The target is a DUF523 domain-containing protein from a Tissierellia bacterium; the sequence used may represent only one domain.

Target sequence: MKLLISACLLGTPCRYNAEALKKINLYDFELYPLCPEILGGFPTPRPPSERQDKKVVNIRGEDVSEGFYLGAHAALDFMRKENIQMALLKENSPSCGVRSIYDGSFTGRKIKGRGIFTELLLENGYRVYSENQIEILKEELDEKKKKENQSGP

The starting design was a 68-residue minibinder: QMSLDEFYRYMRRLTPYFVESIRRRLAAAAKSGDPEAEERVLREAAESFRSFQQMVLDAFLRRMRRNQ

Folding the sequences together gives this model.
């Protein structure tokens, strides 16, 4: 089972929630680590960015939307060509947030919403989970293993 | 242990996407007529390329743990 995963959930220097990921054996997936923002040409580290409706603005007040959309579309096209149907993405990210994002005020306030890449994936029929939904992802993995054992070969 | 061929295949698959994003940002900066904009995109591209290499290297190291 192929799984695209936000690189920051696996990598340093990005923080990742190791505790959430311990609940699932990621080695049961064919992992595709990716960061849409890096594919959009943004460095690490970079100024913090927050989504403001259809735009993305960084803490310096710069509009960085073009790179975010370029990276998101590049990542989607990669998923299409590689037949990847599922993603595990970092919650609260302006690219990858699944149920919540920062509200664009740079005050730490979170709202219900989706990152640019998450929204694009959902609009195109892909399955998207965050590190806060690991149990749901584990259930899908367990169901697939169960069907493979029943069906053989 | 993951093979070097597998690592290089992943690198080759992602590189065109990264390059195209940089190309488009450079083209936009050139149209602006602001030489500072082009310089910034080039500087950011160099830094982001390092980040891209690190992302792929981390994927390689994690795939080493998949060999059970």
């Amino acid at each position: 089972m192929k799984l695209l995963i936000s690189a920051c959930l696996l990598g340093t220097p990005c923080r990742y929630n190791a505790e959430a990921l311990k609940k699932i054996n990621l080695y049961d997936f064919e992992l595709y680590p990716l960061c849409p923002e890096i594919l959009g040409g943004f460095p690490t580290p970079r100024p913090p960015s927050e989504r403001q409706d259809k735009k993305v603005v960084n803490i310096r007040g710069e509009d960085v939307s073009e790179g975010f959309y370029l990276g998101a579309h590049a990542a989607l096209d990669f998923m299409r060509k590689e037949n990847i149907q599922m993603a595990l993405l970092k919650e609260n990210s302006p690219s990858c947030g699944v149920r919540s994002i920062y509200d664009g005020s740079f005050t730490g306030r979170k709202i219900k919403g989706r990152g640019i890449f998450t929204e694009l994936l959902l609009e195109n029929g892909y399955r998207v989970y965050s590190e806060n939904q690991i149990e749901i992802l584990k259930e899908e993995l367990d169901e697939k293993k169960k069907k493979e054992n029943q069906s053989g070969p | 242990q993951m093979s070097l061929d597998e690592f290089y295949r992943y690198m080759r698959r992602l590189t065109p996407y990264f390059v195209e994003s940089i190309r488009r940002r450079l083209a936009a900066a050139a149209k602006s007529g602001d030489p500072e904009a082009e310089e910034r995109v080039l500087r950011e591209a160099a830094e982001s390329f390092r980040s891209f290499q690190q992302m792929v290297l981390d994927a390689f190291l994690r795939r080493m743990r998949r060999n059970q």

The site on the target comprised a strand around Tyr32 and Pro33, the stretch from Ile38 to Thr44, a helical face from Leu70 to Glu82, and residues near Ala7 and Leu10. The binder met it with two helices. All structures and effects on binding described here came from computer modelling, and none was measured. Each step was compared with the incumbent, the best design up to that point.

## Step 1: Ile22Tyr

Ile22, in the binder's first helix, only grazed target Gly41. Substituting tyrosine left the modelled interface about as good as before. The ring lay against Gly41 and hydrogen-bonded to the backbone of target Phe42, but nearby contacts were both gained and lost, perhaps cancelling out. The starting design remained the incumbent.

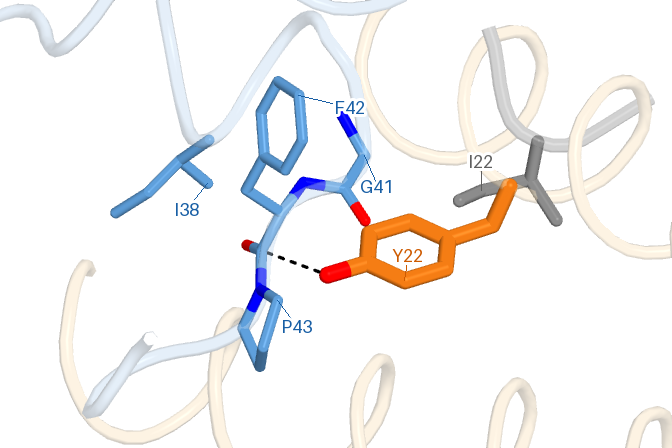
Ile22Tyr near target Ile38, Gly41, Phe42 and Pro43, with the old side chain gray, the new one orange and the target's residues blue. Each close-up shows one of several predicted models, with close polar atoms joined by dashes; the text counts only contacts that most of the models share.

## Step 2: Arg65Phe

Arg65, late in the second helix, had no lasting contact with the target. Phenylalanine there was computed to be neutral and was not kept. It did not engage the target either, so it presumably had little to contribute.

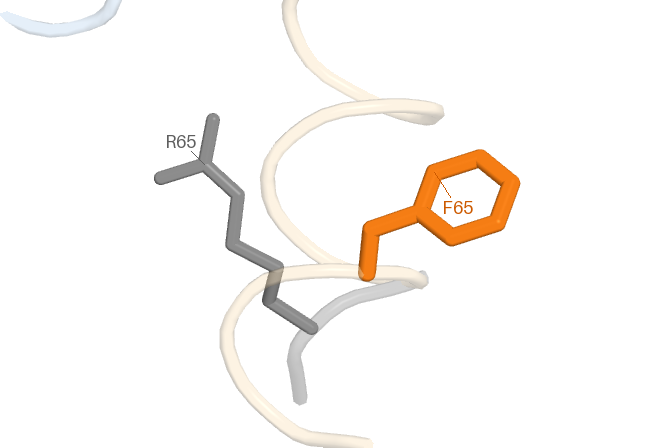
Arg65Phe, with the old binder laid onto the new pose and no target residue close enough to draw.

## Step 3: Phe18His

Phe18, in the first helix, rested against target Leu39. With histidine in its place the modelled interface improved, and the variant became the incumbent. His18 kept that contact, while binder Ser48 gained a hydrogen bond to the target's Phe42 backbone and Ser51 reached target Pro43. A smaller, more polar ring may have let the binder settle better against this loop.

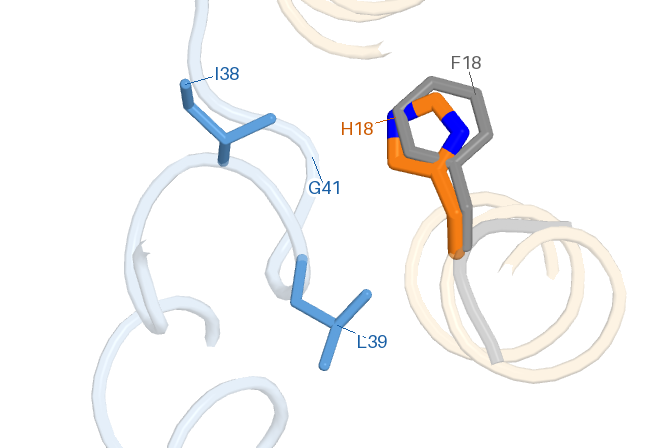
Phe18His beside target Ile38, Leu39 and Gly41.

## Step 4: His18Thr, Glu44Phe, Ser48Arg and Ser51Thr

Binder His18 touched target Leu39, and Glu44 touched target Pro43. Ser48 hydrogen-bonded to the target backbone at Gly41 and Phe42, while Ser51 met Ile38, Pro43 and Thr44. Together, the substitutions were computed to be strongly unfavorable and were dropped. The binder could no longer be placed reliably. Crowding of the target loop was plausible, but no single substitution could be blamed.

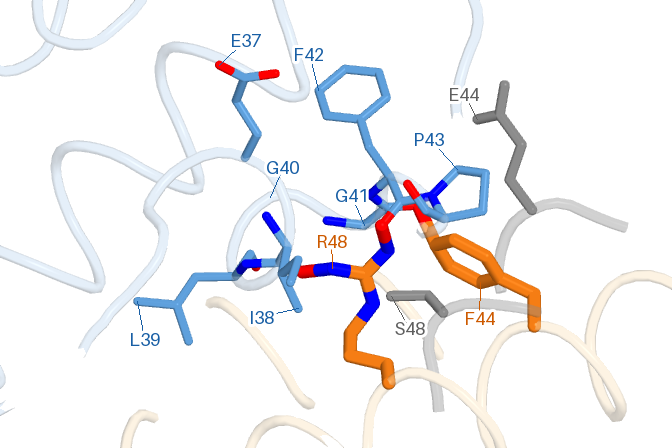
Ser48Arg and Glu44Phe along target residues Glu37 to Pro43.

## Step 5: Ser48Phe

Ser48, in the second helix, sat against target Gly41 and bonded to the backbone there and at Phe42. Phenylalanine was expected to hurt badly, so serine stayed. The model again found no dependable binding arrangement. A position so close to the target's main chain probably had no room for a ring.

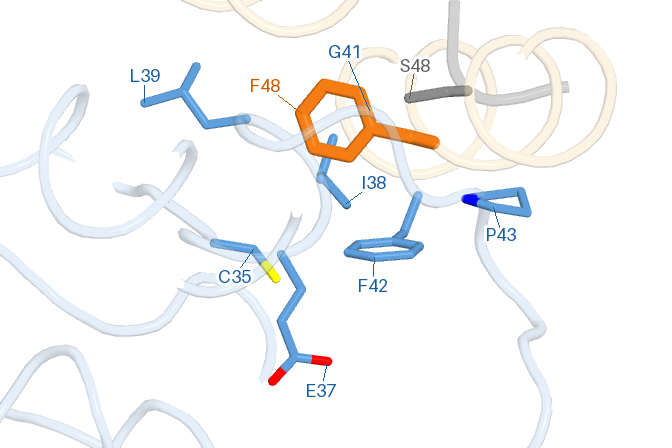
Ser48Phe laid onto the earlier design's pose, near target Ile38, Gly41, Phe42 and Pro43.

## Step 6: Ser21Val

Ser21, in the first helix, touched target Gly40 and hydrogen-bonded to the backbone of Leu39. Valine was computed to be favorable and was carried forward. It kept the Gly40 contact and reached target Leu70. Covering that nonpolar surface apparently outweighed the loss of backbone hydrogen bonds, both here and at binder Ser48.

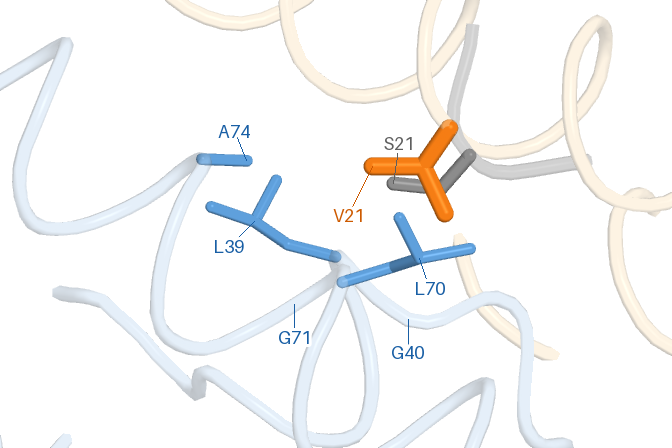
Ser21Val among target Leu39, Gly40, Leu70 and Ala74.

## Step 7: Pro16Ala

Pro16 lay within the first helix and made no steady contact with the target. The modelled interface improved with alanine, giving a new incumbent. Ala16 made no steady contact either, but binder Met2 now met target Tyr32, and Arg9 formed a salt bridge with target Glu82. Proline interrupts helical hydrogen bonding, so removing it may have repositioned the helix's N-terminal portion.

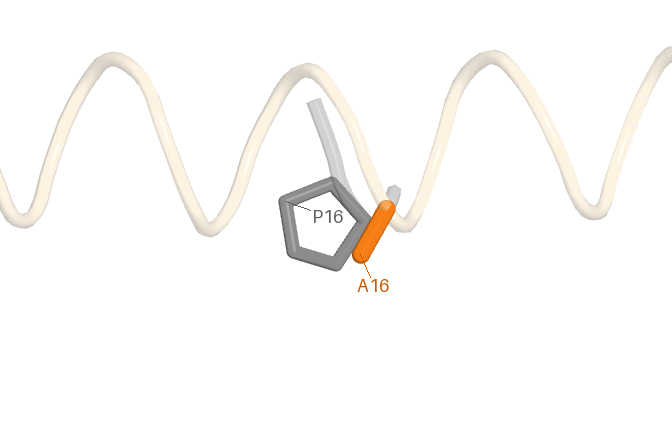
Pro16Ala, with no target residue near enough to be shown.

## Step 8: Tyr17Leu

Tyr17, in the first helix, covered target Ala74, Asp77 and Phe78 and hydrogen-bonded to Asp77 and Lys81. Leucine was expected neither to help nor to hurt, and the incumbent stood. It covered the same residues without the hydrogen bonds, suggesting that nonpolar contact was this position's main contribution.

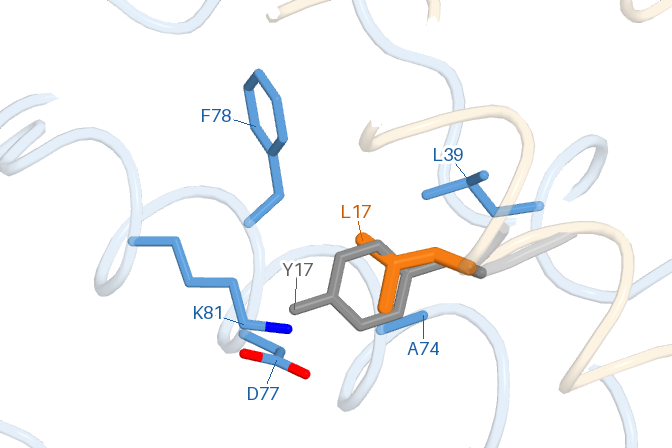
Tyr17Leu facing target Ala74, Asp77, Phe78 and Lys81.

## Step 9: Glu44Phe

Glu44, in the second helix, lay against target Phe42 and Pro43, near the like charge of target Glu62. When it alone became phenylalanine, the modelled interface deteriorated, and the substitution was discarded. The ring only brushed Gly41 and Pro43. Losing the glutamate's close fit seemed to cost more than removing the repulsion gained.

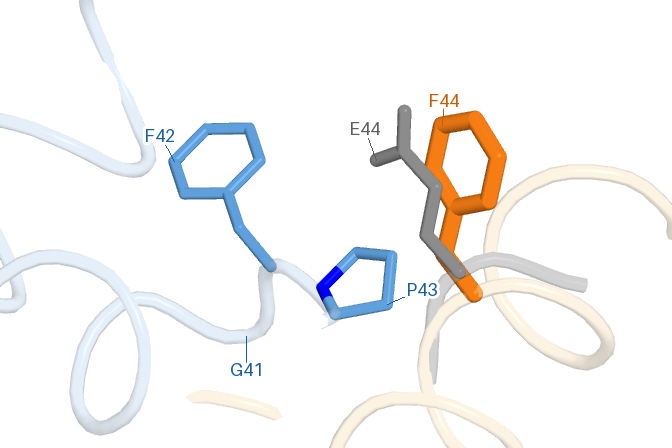
Glu44Phe next to target Gly41, Phe42 and Pro43.

## Step 10: Met55Ile

Met55, in the second helix, contacted target Ala7, Leu34 and Cys35. Isoleucine made no appreciable difference to the modelled interface and was not adopted at this step. It kept Ala7 and exchanged the others for target Cys14, Pro33 and Ile38. This largely nonpolar patch appeared to accept either shape.

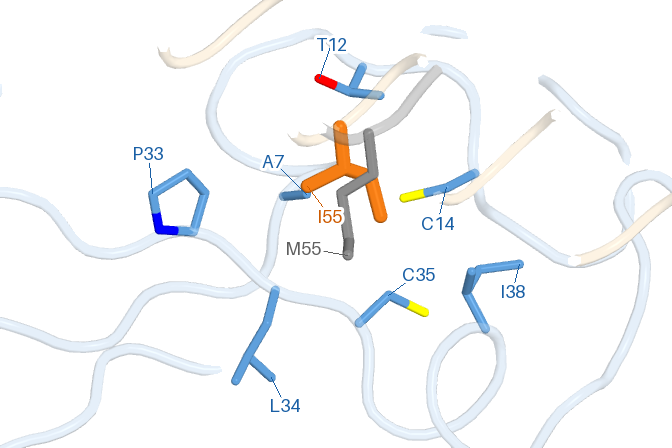
Met55Ile near target Ala7, Cys14, Pro33, Leu34, Cys35 and Ile38.

## Step 11: Ala28Ser

Ala28, in the first helix, was in marginal contact with target Glu66. Serine was computed to be about equivalent, leaving the incumbent in place. Its hydroxyl hydrogen-bonded to Glu66, but such a bond at an interface's edge competes with water and probably added little.

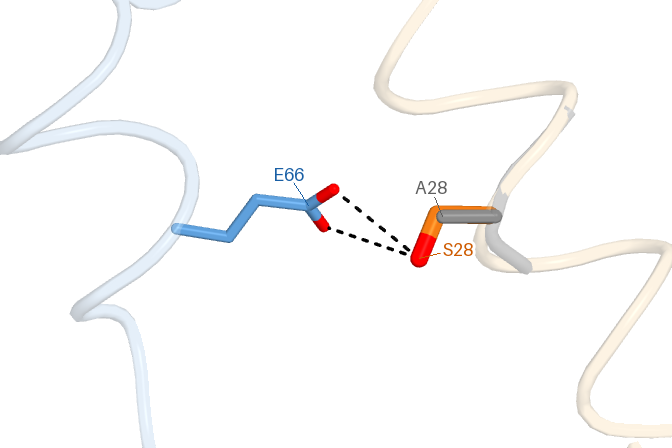
Ala28Ser opposite target Glu66.

## Step 12: Arg62Leu

Arg62, in the second helix, leaned on target Leu10 and hydrogen-bonded to its backbone. With leucine the modelled interface held level, and the substitution was not retained. The new side chain met target Leu31 instead, apparently trading one modest interaction for another.

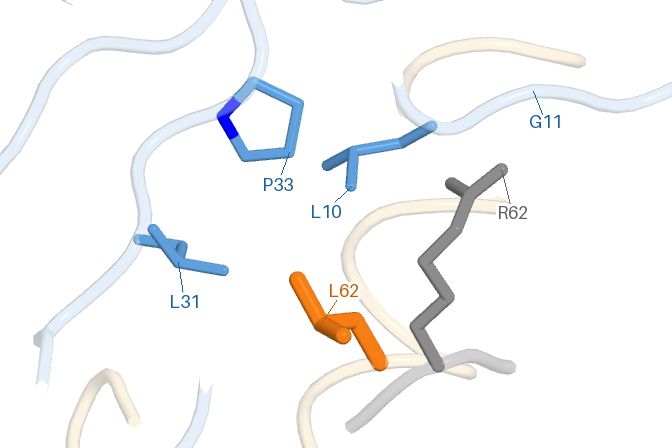
Arg62Leu near target Leu10, Gly11, Leu31 and Pro33.

## Step 13: Arg62Met

The same arginine, still bonded to the backbone of target Leu10, was next replaced with methionine. The computed effect was negligible, so arginine stayed. Met62 reached target Leu10, Leu31 and Pro33. As with leucine, the added nonpolar contact may simply have offset the lost hydrogen bond.

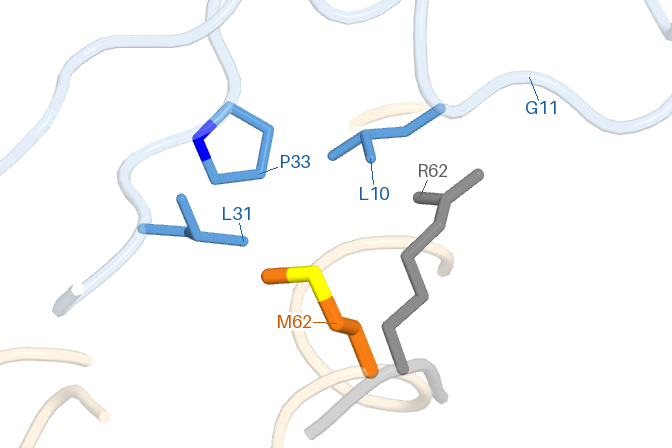
Arg62Met alongside target Leu10, Gly11, Leu31 and Pro33.

## Step 14: Leu14Trp

Leu14, in the first helix, sat among target Leu34, Leu39 and Phe78. Tryptophan was computed to be highly unfavorable and was rejected. It touched the same residues, but binder Met2 lost target Tyr32, and Arg13 and Ser48 lost hydrogen bonds to the target backbone. The indole was probably too large for this pocket and disturbed the binder's seating.

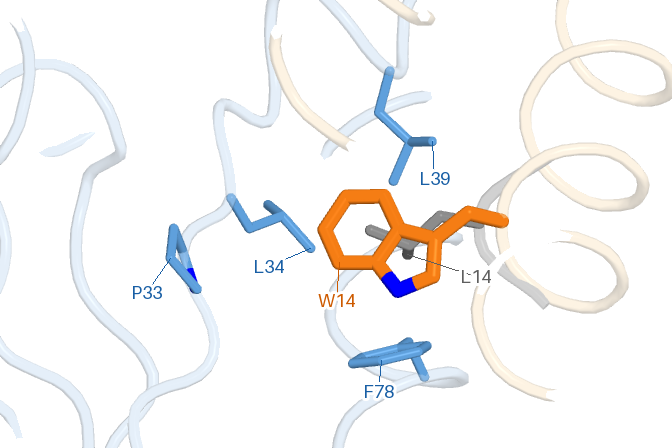
Leu14Trp among target Pro33, Leu34, Leu39 and Phe78.

## Step 15: Ser51Leu

Ser51, in the second helix, touched target Ile38 and Pro43 and hydrogen-bonded to the backbone of Thr44. Leucine was expected to hurt, and the incumbent was unchanged. It contacted those residues but could not make the bond, while binder Glu44 and Ser48 lost interactions with target Phe42. Its bulk may have pushed the helix away from the loop.

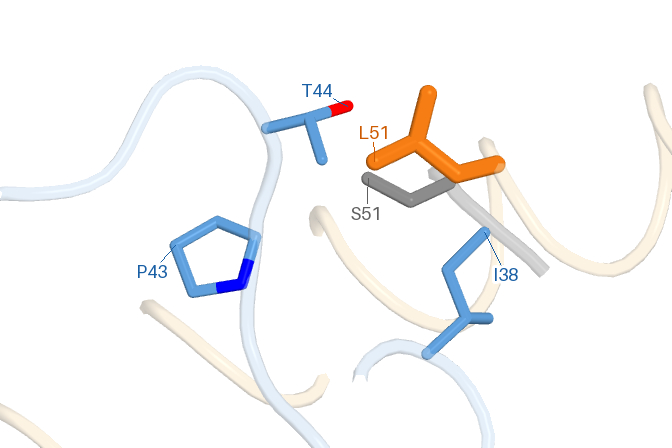
Ser51Leu against target Ile38, Pro43 and Thr44.

## Step 16: Arg13Leu, Tyr17Leu, Phe52Leu and Met55Ile

In the first helix, Arg13 contacted target Phe78, Lys81 and Glu82, forming a salt bridge with the last, and Tyr17 covered target Ala74, Asp77 and Phe78. In the second, Phe52 met target Ile38 and Leu39, and Met55 met target Ala7, Leu34 and Cys35. The combination was computed to be favorable, and all four substitutions entered the incumbent.

Leu13 and Leu17 kept their predecessors' packing partners without the polar bonds. Leu52 retained target Ile38, and Ile55 lay against target Ala7, Thr12 and Pro33. Compact aliphatic side chains may have fitted better together. Tyr17Leu and Met55Ile had each been neutral alone, so the gain could have come from the other two or from the combination.

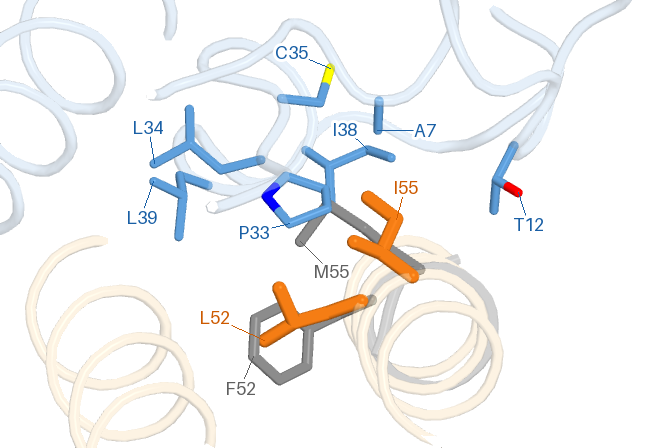
Met55Ile and Phe52Leu near target Ala7, Thr12, Pro33, Leu34, Ile38 and Leu39.

## Step 17: Glu6Arg, Tyr10Leu, Ala45Tyr and Glu47Arg

Binder Glu6 lay near the like charge of target Glu30. Tyr10 rested on target Tyr32, Pro33 and Phe78 and hydrogen-bonded to the Pro33 backbone. In the second helix, Ala45 skimmed target Gly41 and Glu47 touched target Pro43. The modelled interface deteriorated sharply, and none of the substitutions was kept. No reliable placement emerged. Losing the tyrosine or crowding the loop could have been responsible, but neither was tested separately.

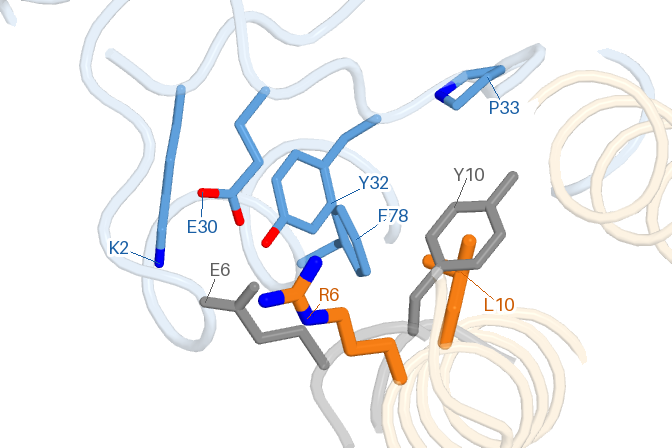
Tyr10Leu and Glu6Arg laid onto the earlier design's pose, near target Lys2, Glu30, Tyr32, Pro33 and Phe78.

## Step 18: Ser48Leu

In the incumbent, binder Ser48 nestled against target Gly41 and Phe42. Leucine was expected to hurt severely and was discarded. It met target Ile38 and Gly41, while binder Leu17 lost target Asp77 and Phe78, and Glu44 lost target Pro43. Like the phenylalanine and the arginine-containing variant before it, this pointed to a shortage of space at position 48.

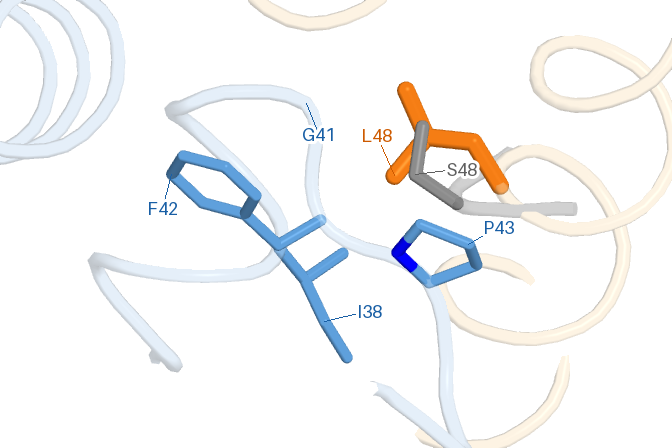
Ser48Leu beside target Ile38, Gly41, Phe42 and Pro43.

## Step 19: Glu6Ser

Glu6, early in the first helix, still faced the negative charge of target Glu30. Serine was computed to be neutral, so the incumbent stood. It made only glancing contact with target Glu30 and Tyr32, and binder Met2 lost its contact with Glu30. The repulsion may have been weak, or its removal offset by that loss.

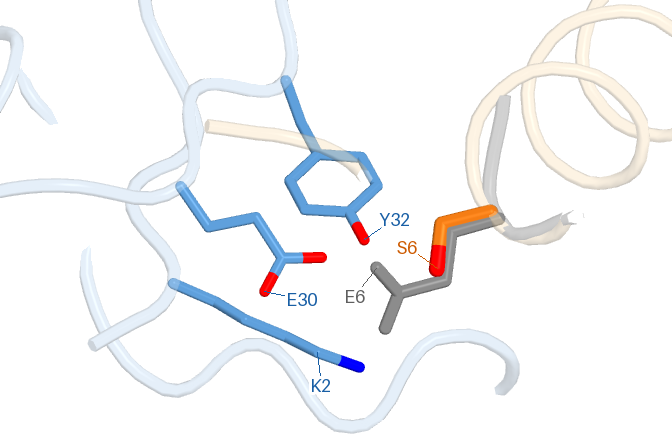
Glu6Ser near target Lys2, Glu30 and Tyr32.

## The resulting design

The best design was the incumbent from step 16: QMSLDEFYRYMRLLTALHVEVIRRRLAAAAKSGDPEAEERVLREAAESFRSLQQIVLDAFLRRMRRNQ

It carried Arg13Leu, Pro16Ala, Tyr17Leu, Phe18His, Ser21Val, Phe52Leu and Met55Ile. Its interface was modelled with confidence and was computed to be far more favorable than the starting one.

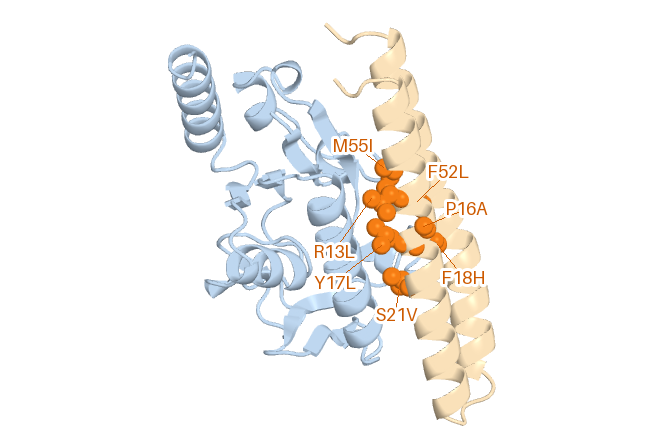
The final complex, with the target pale blue, the binder pale orange and side chains that differ from the start as orange spheres.

## What this target wants

Along the binder's first helix, the predictions favored moderately sized nonpolar side chains: Leu14 in the pocket of target Leu34, Leu39 and Phe78, Val21 against target Leu70, and leucine or tyrosine at position 17. Histidine was preferred to phenylalanine at 18, and alanine to proline at 16. Tyr10 lay on target Tyr32 and Pro33 and seemed worth preserving, although it was never changed alone.

On the second helix, the predictions favored small serines at 48 and 51, with Glu44 beside them, against the target's Gly41 to Thr44 loop. Position 55 accepted methionine or isoleucine. Leucines at 13 and 52 were supported only as part of a group.

The changes to avoid, by these predictions, were added bulk at binder positions 14, 48 and 51, and phenylalanine at 44. The single substitutions tried at 6, 22, 28, 62 and 65 made little computed difference. Overall, the models appeared to reward close fit more than additional hydrogen bonds or larger side chains.